Mutations in a nanobody against a Thorarchaeota HEAT repeat protein

The target, a HEAT repeat domain-containing protein from Candidatus Thorarchaeota, or possibly one domain of it: MPSPEWNRFLENYFGDPYMMWHDGIDEKSVTFLKGKEREKAEDMLIDLLEEGSRYGAIGLRELRSDKAVPILEVLLNDSPGTLAIEIAVALSLIKNSLEYVPKIITALKESRFWFVRIDAARALRRFPSEKVLTSLFETVAKDPDYLVRNHASESILFLHGLQPNISMHKEIFRLMIIEFNPKDKSSIKDALRQYRRCADMIRELVERDGQLRKGPIIEDIWHWKD

The starting binder, a nanobody of 117 residues: QVQLVESGGGLVQSGDSLRLSCTASGRLSNFIELGWYRQAPGKRRELVADIVIGISINYADSVKGRFTISRDNTKDTVYLQMNSLKPEDTAVYYCNAVGIESTREYWGKGTQVTVSS

Modelled complex:
Amino acid sequence: MPSPEWNRFLENYFGDPYMMWHDGIDEKSVTFLKGKEREKAEDMLIDLLEEGSRYGAIGLRELRSDKAVPILEVLLNDSPGTLAIEIAVALSLIKNSLEYVPKIITALKESRFWFVRIDAARALRRFPSEKVLTSLFETVAKDPDYLVRNHASESILFLHGLQPNISMHKEIFRLMIIEFNPKDKSSIKDALRQYRRCADMIRELVERDGQLRKGPIIEDIWHWKD
Amino acid sequence: QVQLVESGGGLVQSGDSLRLSCTASGRLSNFIELGWYRQAPGKRRELVADIVIGISINYADSVKGRFTISRDNTKDTVYLQMNSLKPEDTAVYYCNAVGIESTREYWGKGTQVTVSS
């Protein structure tokens, strides 16, 4: 009979794609598997990855699957958006390597989809470096989507050991949520000026109250306190 | 692989209506975004309408109030209802979808809409 851990793994990694995306999954569910169940799960996650699922990459990341490294590397170059981000993160953690971080920065800067840029901004909180910080600050100052600016700012806070909740900082948050009329060039210019000021205030905040976390890679991005 | 097949284009007169359909080879629940784009001769492809599932429906300013995007999950089909058509709406209309698990984009081959005076 399958273990309870096996059933929880299946519910989280092989559930309804919309609900998994909308509600998130328990990524660590695969880590409780042992023995033959763990080996079978690894093989199933490789198959899932080859079908183009980000959850294949996430699961193989959580398993630290050395076996998956060759296929992760092959697929990275042909994968779009969020799939590429999750493959890059998986390779970074499995190999303890920063060589894949540029793929994540490119997705943040260049994807036309705000939901991909959010995924990139969140992923970058694992990588405390000047290049990552520069890209996150540029995102706060320039991204047209409030949610992307929000997630970039929270990754900056996290990287400096501060609670990743920008709404706690009322003056910064007021600037971040400013809307613009996309048909009015004056409105756009005013919003960009305010977003630049927002980025400057975040820089002042983290310089005053934070300290950049030590790298090269932060494995637990769900706990901001050390 | 996901395939998107458009239908419903044609030649109509100014003021007429058309309904475009886009049928996916897989379930619509496999996508984050479903949309319609168009490209007129000599112009860049532009967004006409999209649905980000569970979040938003967006329209280009030039079509607001005249066009409606909708979907039927039982038929795995996305629609674009185009009312009060103008010669300026003449273009090839493309169906677009973004996969939920990969964020890979899929494009149909397009369907021609021509609006005469």

The site spans several target helices and their neighboring loops. One side offers P17, Y18 and W21, and another the aromatic run of F113, W114 and F115, with R112 and D145 nearby. Target residues G52 to Y55 and P80 to L83 provide backbone groups for hydrogen bonding. The nanobody lays CDR3 residues 98 to 105 across this surface, with further contacts from CDR1, CDR2 and the framework. Numbering runs sequentially along each chain and follows no antibody scheme.

Nothing here is measured in a laboratory, as every structure and every effect is a computed prediction. Each mutant is built on the running best, initially the starting nanobody, and compared with it. All mutations are in the binder.

The first mutant is S102P. This CDR3 serine rests against target L83 and shares a backbone-to-backbone hydrogen bond with it. The mutation is predicted to be very harmful, and no reliable bound structure emerges. Proline lacks an amide hydrogen and restricts the backbone, so it probably disrupts the pairing with L83 or the loop shape that allows it.

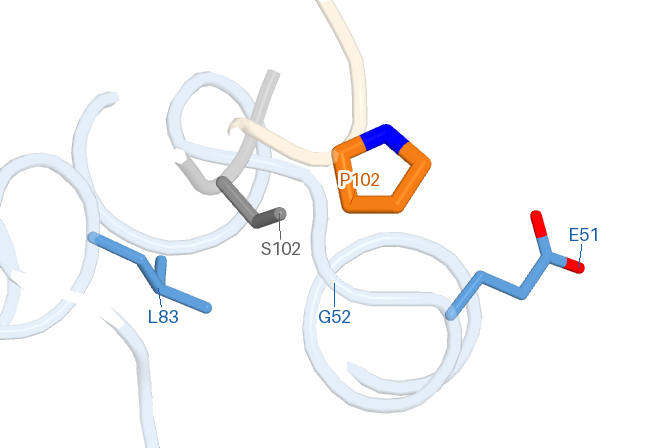
S102P beside target E51, G52 and L83, with the old side chain in gray, the new one in orange and the target's residues in blue. These views use one predicted model apiece and draw its polar contacts as dashes; the discussion ignores those that don't recur across predictions.

N96D and S102G come together, both in CDR3. N96 only grazes target R112, while S102 makes the backbone bond to target L83. Predicted binding is greatly reduced, and the complex is too uncertain to read contacts from. Glycine keeps the amide hydrogen but gives up the side chain and may loosen the loop. The new charge at position 96 could also be responsible.

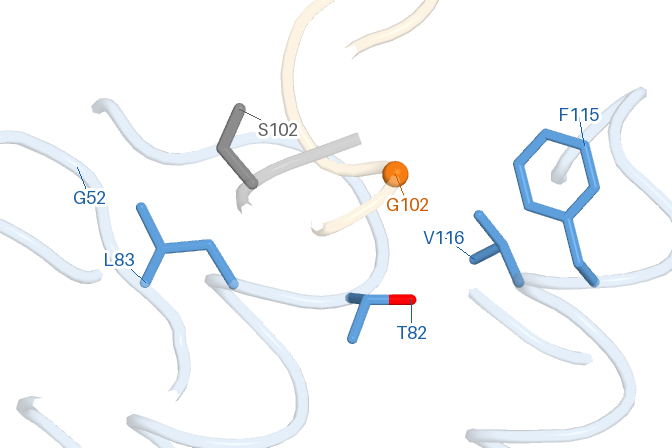
S102G, overlaid on the earlier pose, with target T82, L83 and F115.

V52T and T103D pair a CDR2 change with one in CDR3. V52 lies at the edge of target W114. T103 hydrogen bonds to the backbone of target T82 and nestles against T82, F115 and V116. The pair is predicted to weaken binding severely, leaving the nanobody's placement unresolved. Aspartate is the likelier cause, since it would bring a charge into largely nonpolar surroundings, but neither mutation is tested alone.

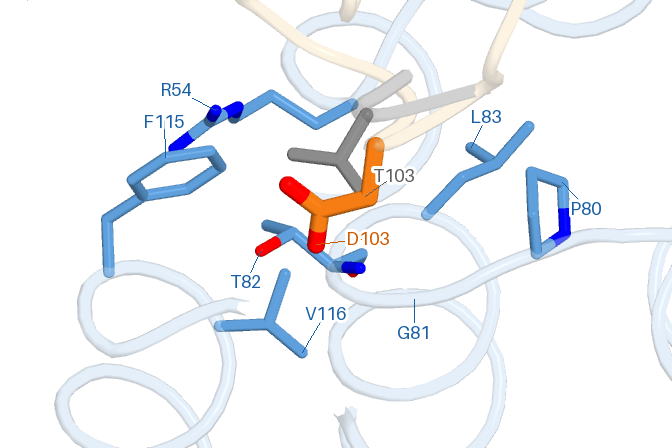
T103D, overlaid on the earlier pose, among target T82, F115 and V116.

V52S and I53A shrink adjacent CDR2 side chains. V52 has its faint contact with target W114, and I53 leans on target Y18. Predicted binding is improved, and this mutant becomes the running best. S52 still only grazes W114, while A53 now meets target W21. Binder E33 gains contact with target F115, and binder I55 leaves W114. Smaller side chains may let the nanobody settle differently against the aromatic rings, though the gain cannot be assigned to either mutation.

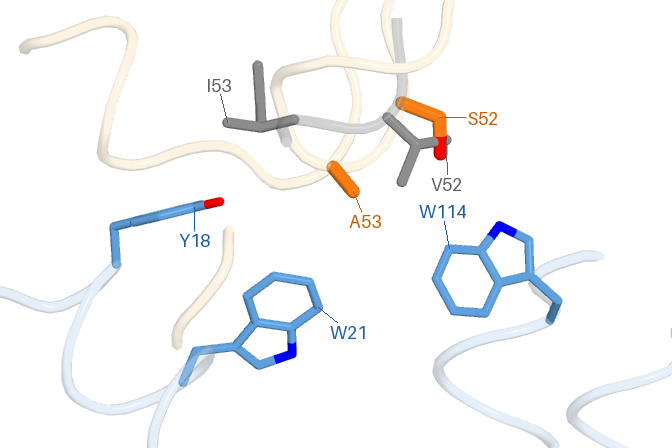
V52S and I53A with target Y18, W21 and W114.

S102D and R104K are tried on this new background. S102 now touches target G52 as well as L83, and R104 lies against target P80 and hydrogen bonds to the backbone of target D78. The combination is predicted to be strongly harmful, with no dependable binding arrangement. Aspartate may be too large or too charged for a spot so near the target backbone. Lysine keeps the positive charge of arginine but may not reproduce its reach to D78.

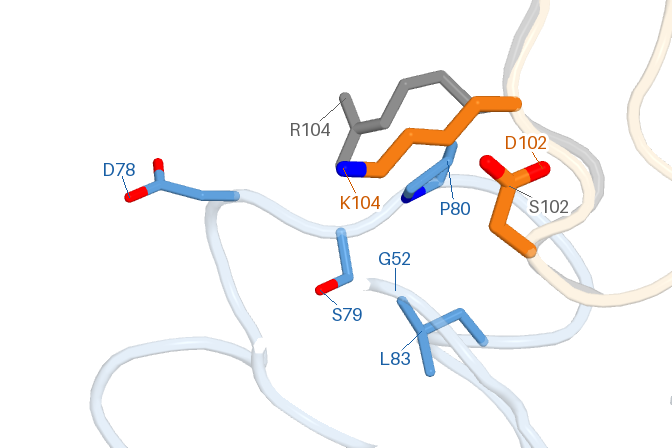
S102D and R104K, overlaid on the earlier pose, with target G52, D78, P80 and L83.

V98A and I100Q alter hydrophobic residues in CDR3. V98 sits against target F113 and F115. I100 covers target P17, Y18 and W21, and its backbone hydrogen bonds to target R54. Predicted binding drops sharply, and no trustworthy complex is found. Alanine would cover less of the phenylalanines, and glutamine would put a polar amide against nonpolar rings, so lost hydrophobic contact at either place is a reasonable explanation.

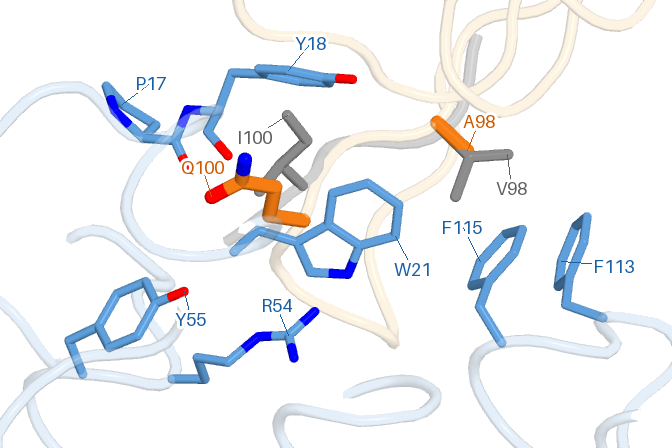
V98A and I100Q, overlaid on the earlier pose, with target P17, Y18, W21, F113 and F115.

S102N and T103V replace the hydroxyl-bearing residues that bond to the backbone of target L83 and T82, respectively. They are predicted to weaken binding greatly, and the bound position becomes uncertain. Valine has nearly the shape of threonine but cannot hydrogen bond through its side chain, which hints that shape alone is insufficient at 103. Asparagine, being larger than serine, could equally account for the loss.

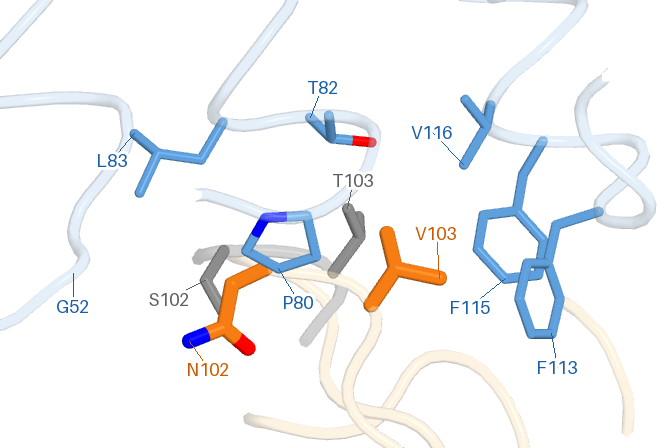
S102N and T103V with target G52, T82, L83, F115 and V116.

T103R and R104H follow. T103 is tucked among target T82, F115 and V116, and R104 reaches target P80 and D78. Here predicted binding is much reduced, with no well-defined interface to inspect. A long, charged arginine probably cannot fit the space that threonine fills, and histidine is shorter than the arginine it replaces. Their separate effects are unknown.

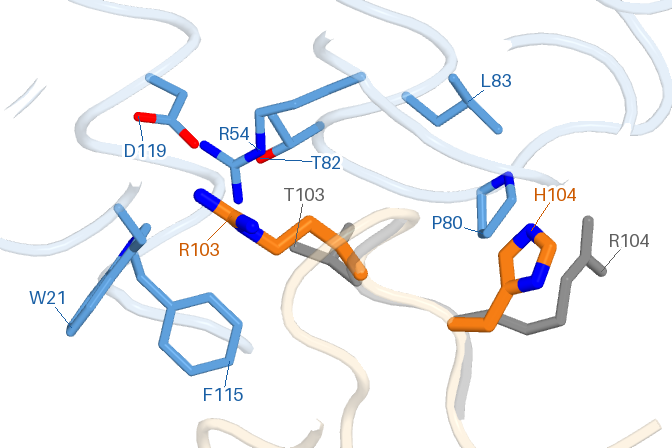
T103R and R104H, overlaid on the earlier pose, with target P80, T82 and F115.

S29G removes a CDR1 side chain that just brushes target Y18. The mutation is predicted to be harmless but brings no clear gain, so it is not carried forward. G29 has the same marginal contact with Y18, which suggests that the serine side chain contributes little.

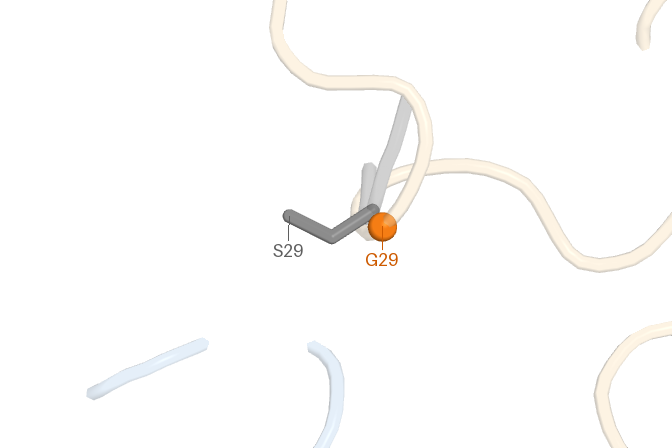
A close-up of S29G, with no target residue near enough to be drawn.

A53V and V98I each add a little nonpolar bulk. A53 touches target W21, and V98 touches target F113 and F115. The mutant is predicted to weaken binding, though the complex remains defined. V53 reaches target Y18 as well as W21, and I98 keeps the partners that valine had. These contacts do not explain the decline. One or both positions may already be adequately filled, and touching more of the target need not mean fitting it better.

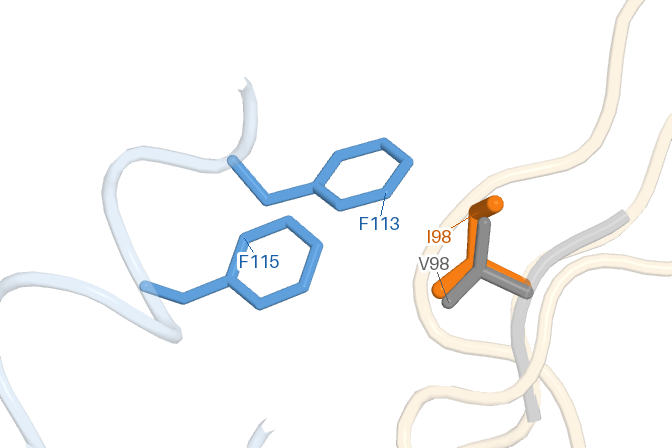
V98I against target F113 and F115.

E33W in CDR1 is combined with T103I. Both original residues contact target F115, and T103 also meets target V116 and bonds to the T82 backbone. Together they are predicted to be very harmful, and the nanobody cannot be placed with confidence. Like valine, isoleucine lacks the threonine hydroxyl. Tryptophan may also crowd F115, so either change could be the cause.

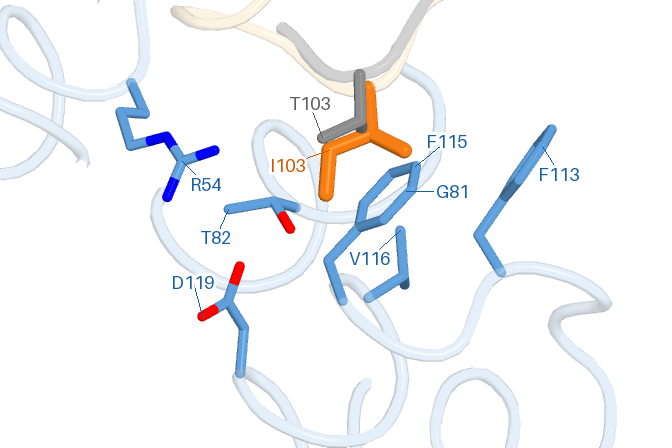
T103I, overlaid on the earlier pose, with target T82, F115 and V116.

S102P is tried again, now alongside the inherited S52 and A53, with the serine touching target G52 and paired with target L83. Once more predicted binding is greatly reduced and no reliable structure results. The same outcome on both backgrounds supports the inference that this part of CDR3 needs a backbone arrangement that proline cannot supply.

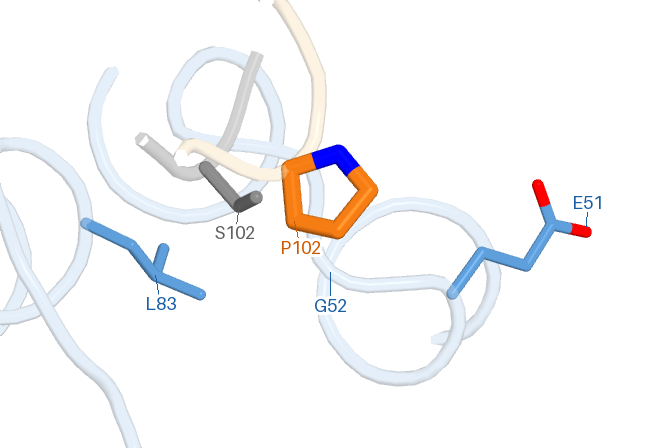
S102P near target E51, G52 and L83.

S56R lengthens a CDR2 residue that has no consistent contact with the target. It is predicted to be helpful and joins the running best. R56 lies against target W114 and forms a salt bridge with target D145. Binder S52 and A53 now also rest on W114 and binder E33 reaches target F113, while binder R104 loses its bond to target D78. Arginine seems well suited here because it can lie along a tryptophan ring while offering its charge to a nearby carboxylate. As the only mutation, it can be credited with the predicted gain.

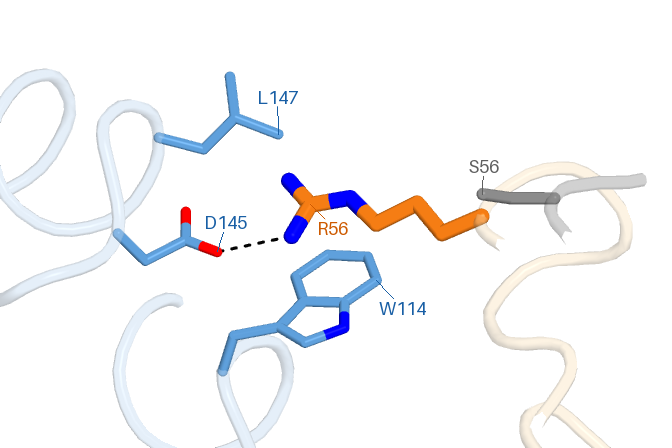
S56R with target W114, D145 and L147.

A53V is next paired with S102L. A53 now sits against target W114, and S102 retains its backbone pairing with target L83. The mutant is predicted to weaken binding drastically, and its interface is unresolved. Leucine probably crowds the close approach to L83, and valine at 53, also present in an earlier decline, may add to the problem.

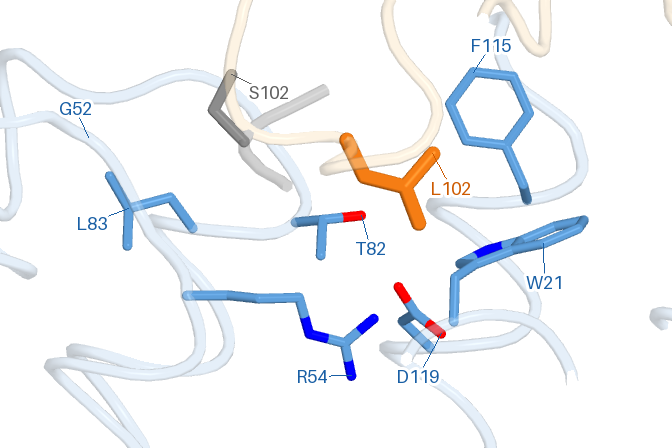
S102L among target W21, G52, R54 and L83.

V98M and R104L change the residue on target F113 and F115 and the residue on target P80. Predicted binding falls steeply, without a credible bound structure. Methionine is longer and more flexible than valine and may fit the phenylalanines poorly, while leucine removes a positive charge from an acidic CDR3. Neither explanation can be separated from the other.

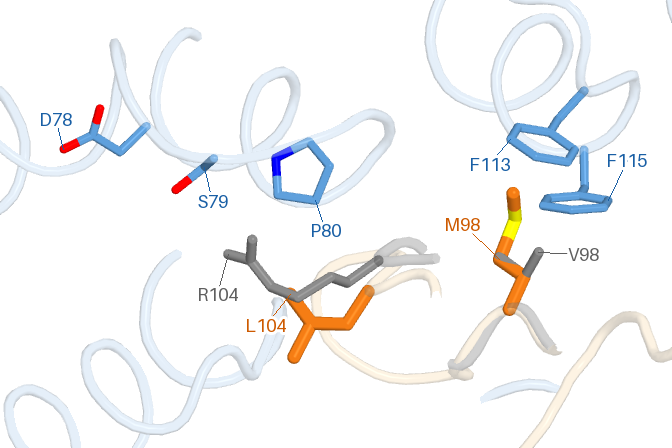
V98M and R104L, overlaid on the earlier pose, with target P80, F113 and F115.

N96Q and E101L are both in CDR3. N96 has no persistent target contact at this stage. E101 touches target P17, S53 and Y55, and its backbone hydrogen bonds to target R54. The pair is predicted to strengthen binding, and both mutations are kept. Q96 only skims target R112 and F113. L101 retains the neighbors of the glutamate and the backbone-to-backbone bond with R54, though another hydrogen bond to R54 is lost. Leucine plausibly suits the proline and tyrosine rings better than a carboxylate does, but a contribution from Q96 cannot be excluded.

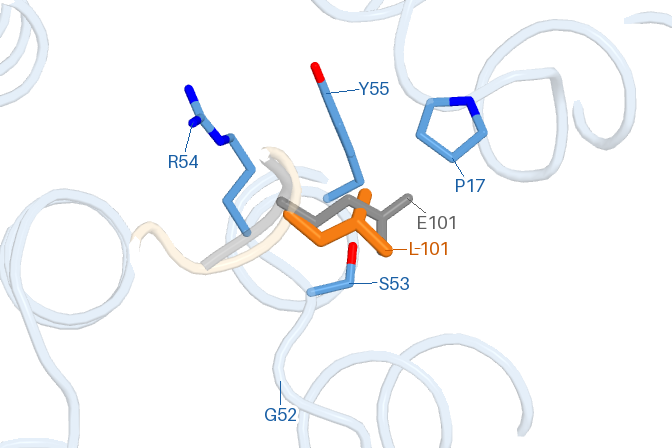
E101L with target P17, S53, R54 and Y55.

The best design overall carries V52S, I53A, S56R, N96Q and E101L. Its modelled interface is confident, and its predicted binding is greatly improved over the start.

Its sequence is: QVQLVESGGGLVQSGDSLRLSCTASGRLSNFIELGWYRQAPGKRRELVADISAGIRINYADSVKGRFTISRDNTKDTVYLQMNSLKPEDTAVYYCQAVGILSTREYWGKGTQVTVSS

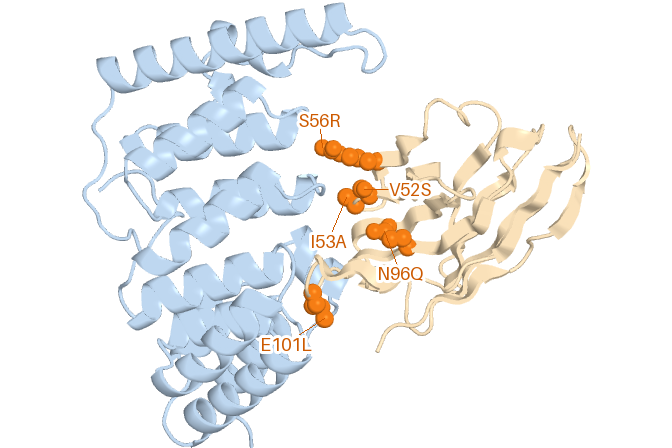
The whole final complex, with the target in pale blue, the binder in pale orange and the side chains that differ from the start as orange spheres.

For this target, the predictions favor a CDR3 that pairs its backbone with target R54 and L83 and covers the nearby rings with moderately sized hydrophobic side chains. In the binder, that means V98 on target F113 and F115, I100 on P17, Y18 and W21, and L101 on P17 and Y55. They favor keeping serine at 102 and threonine at 103, whose hydroxyl likely supplies the bond to target T82. Every mutant altering either position, or binder R104, has far weaker predicted binding, although only S102P is tested alone.

In CDR2, the predictions favor small residues at 52 and 53 beside target W114, and an arginine at 56 that reaches both W114 and D145. Supporting contacts in the best model come from binder I32 and E33 on target F115, binder Y37 and E105 with target R112, and a salt bridge from binder R27 to target D16. The clearest thing to avoid is proline at 102. The paired mutations also argue against other substitutions at 102 to 104, resizing V98, making I100 polar or adding bulk at 53.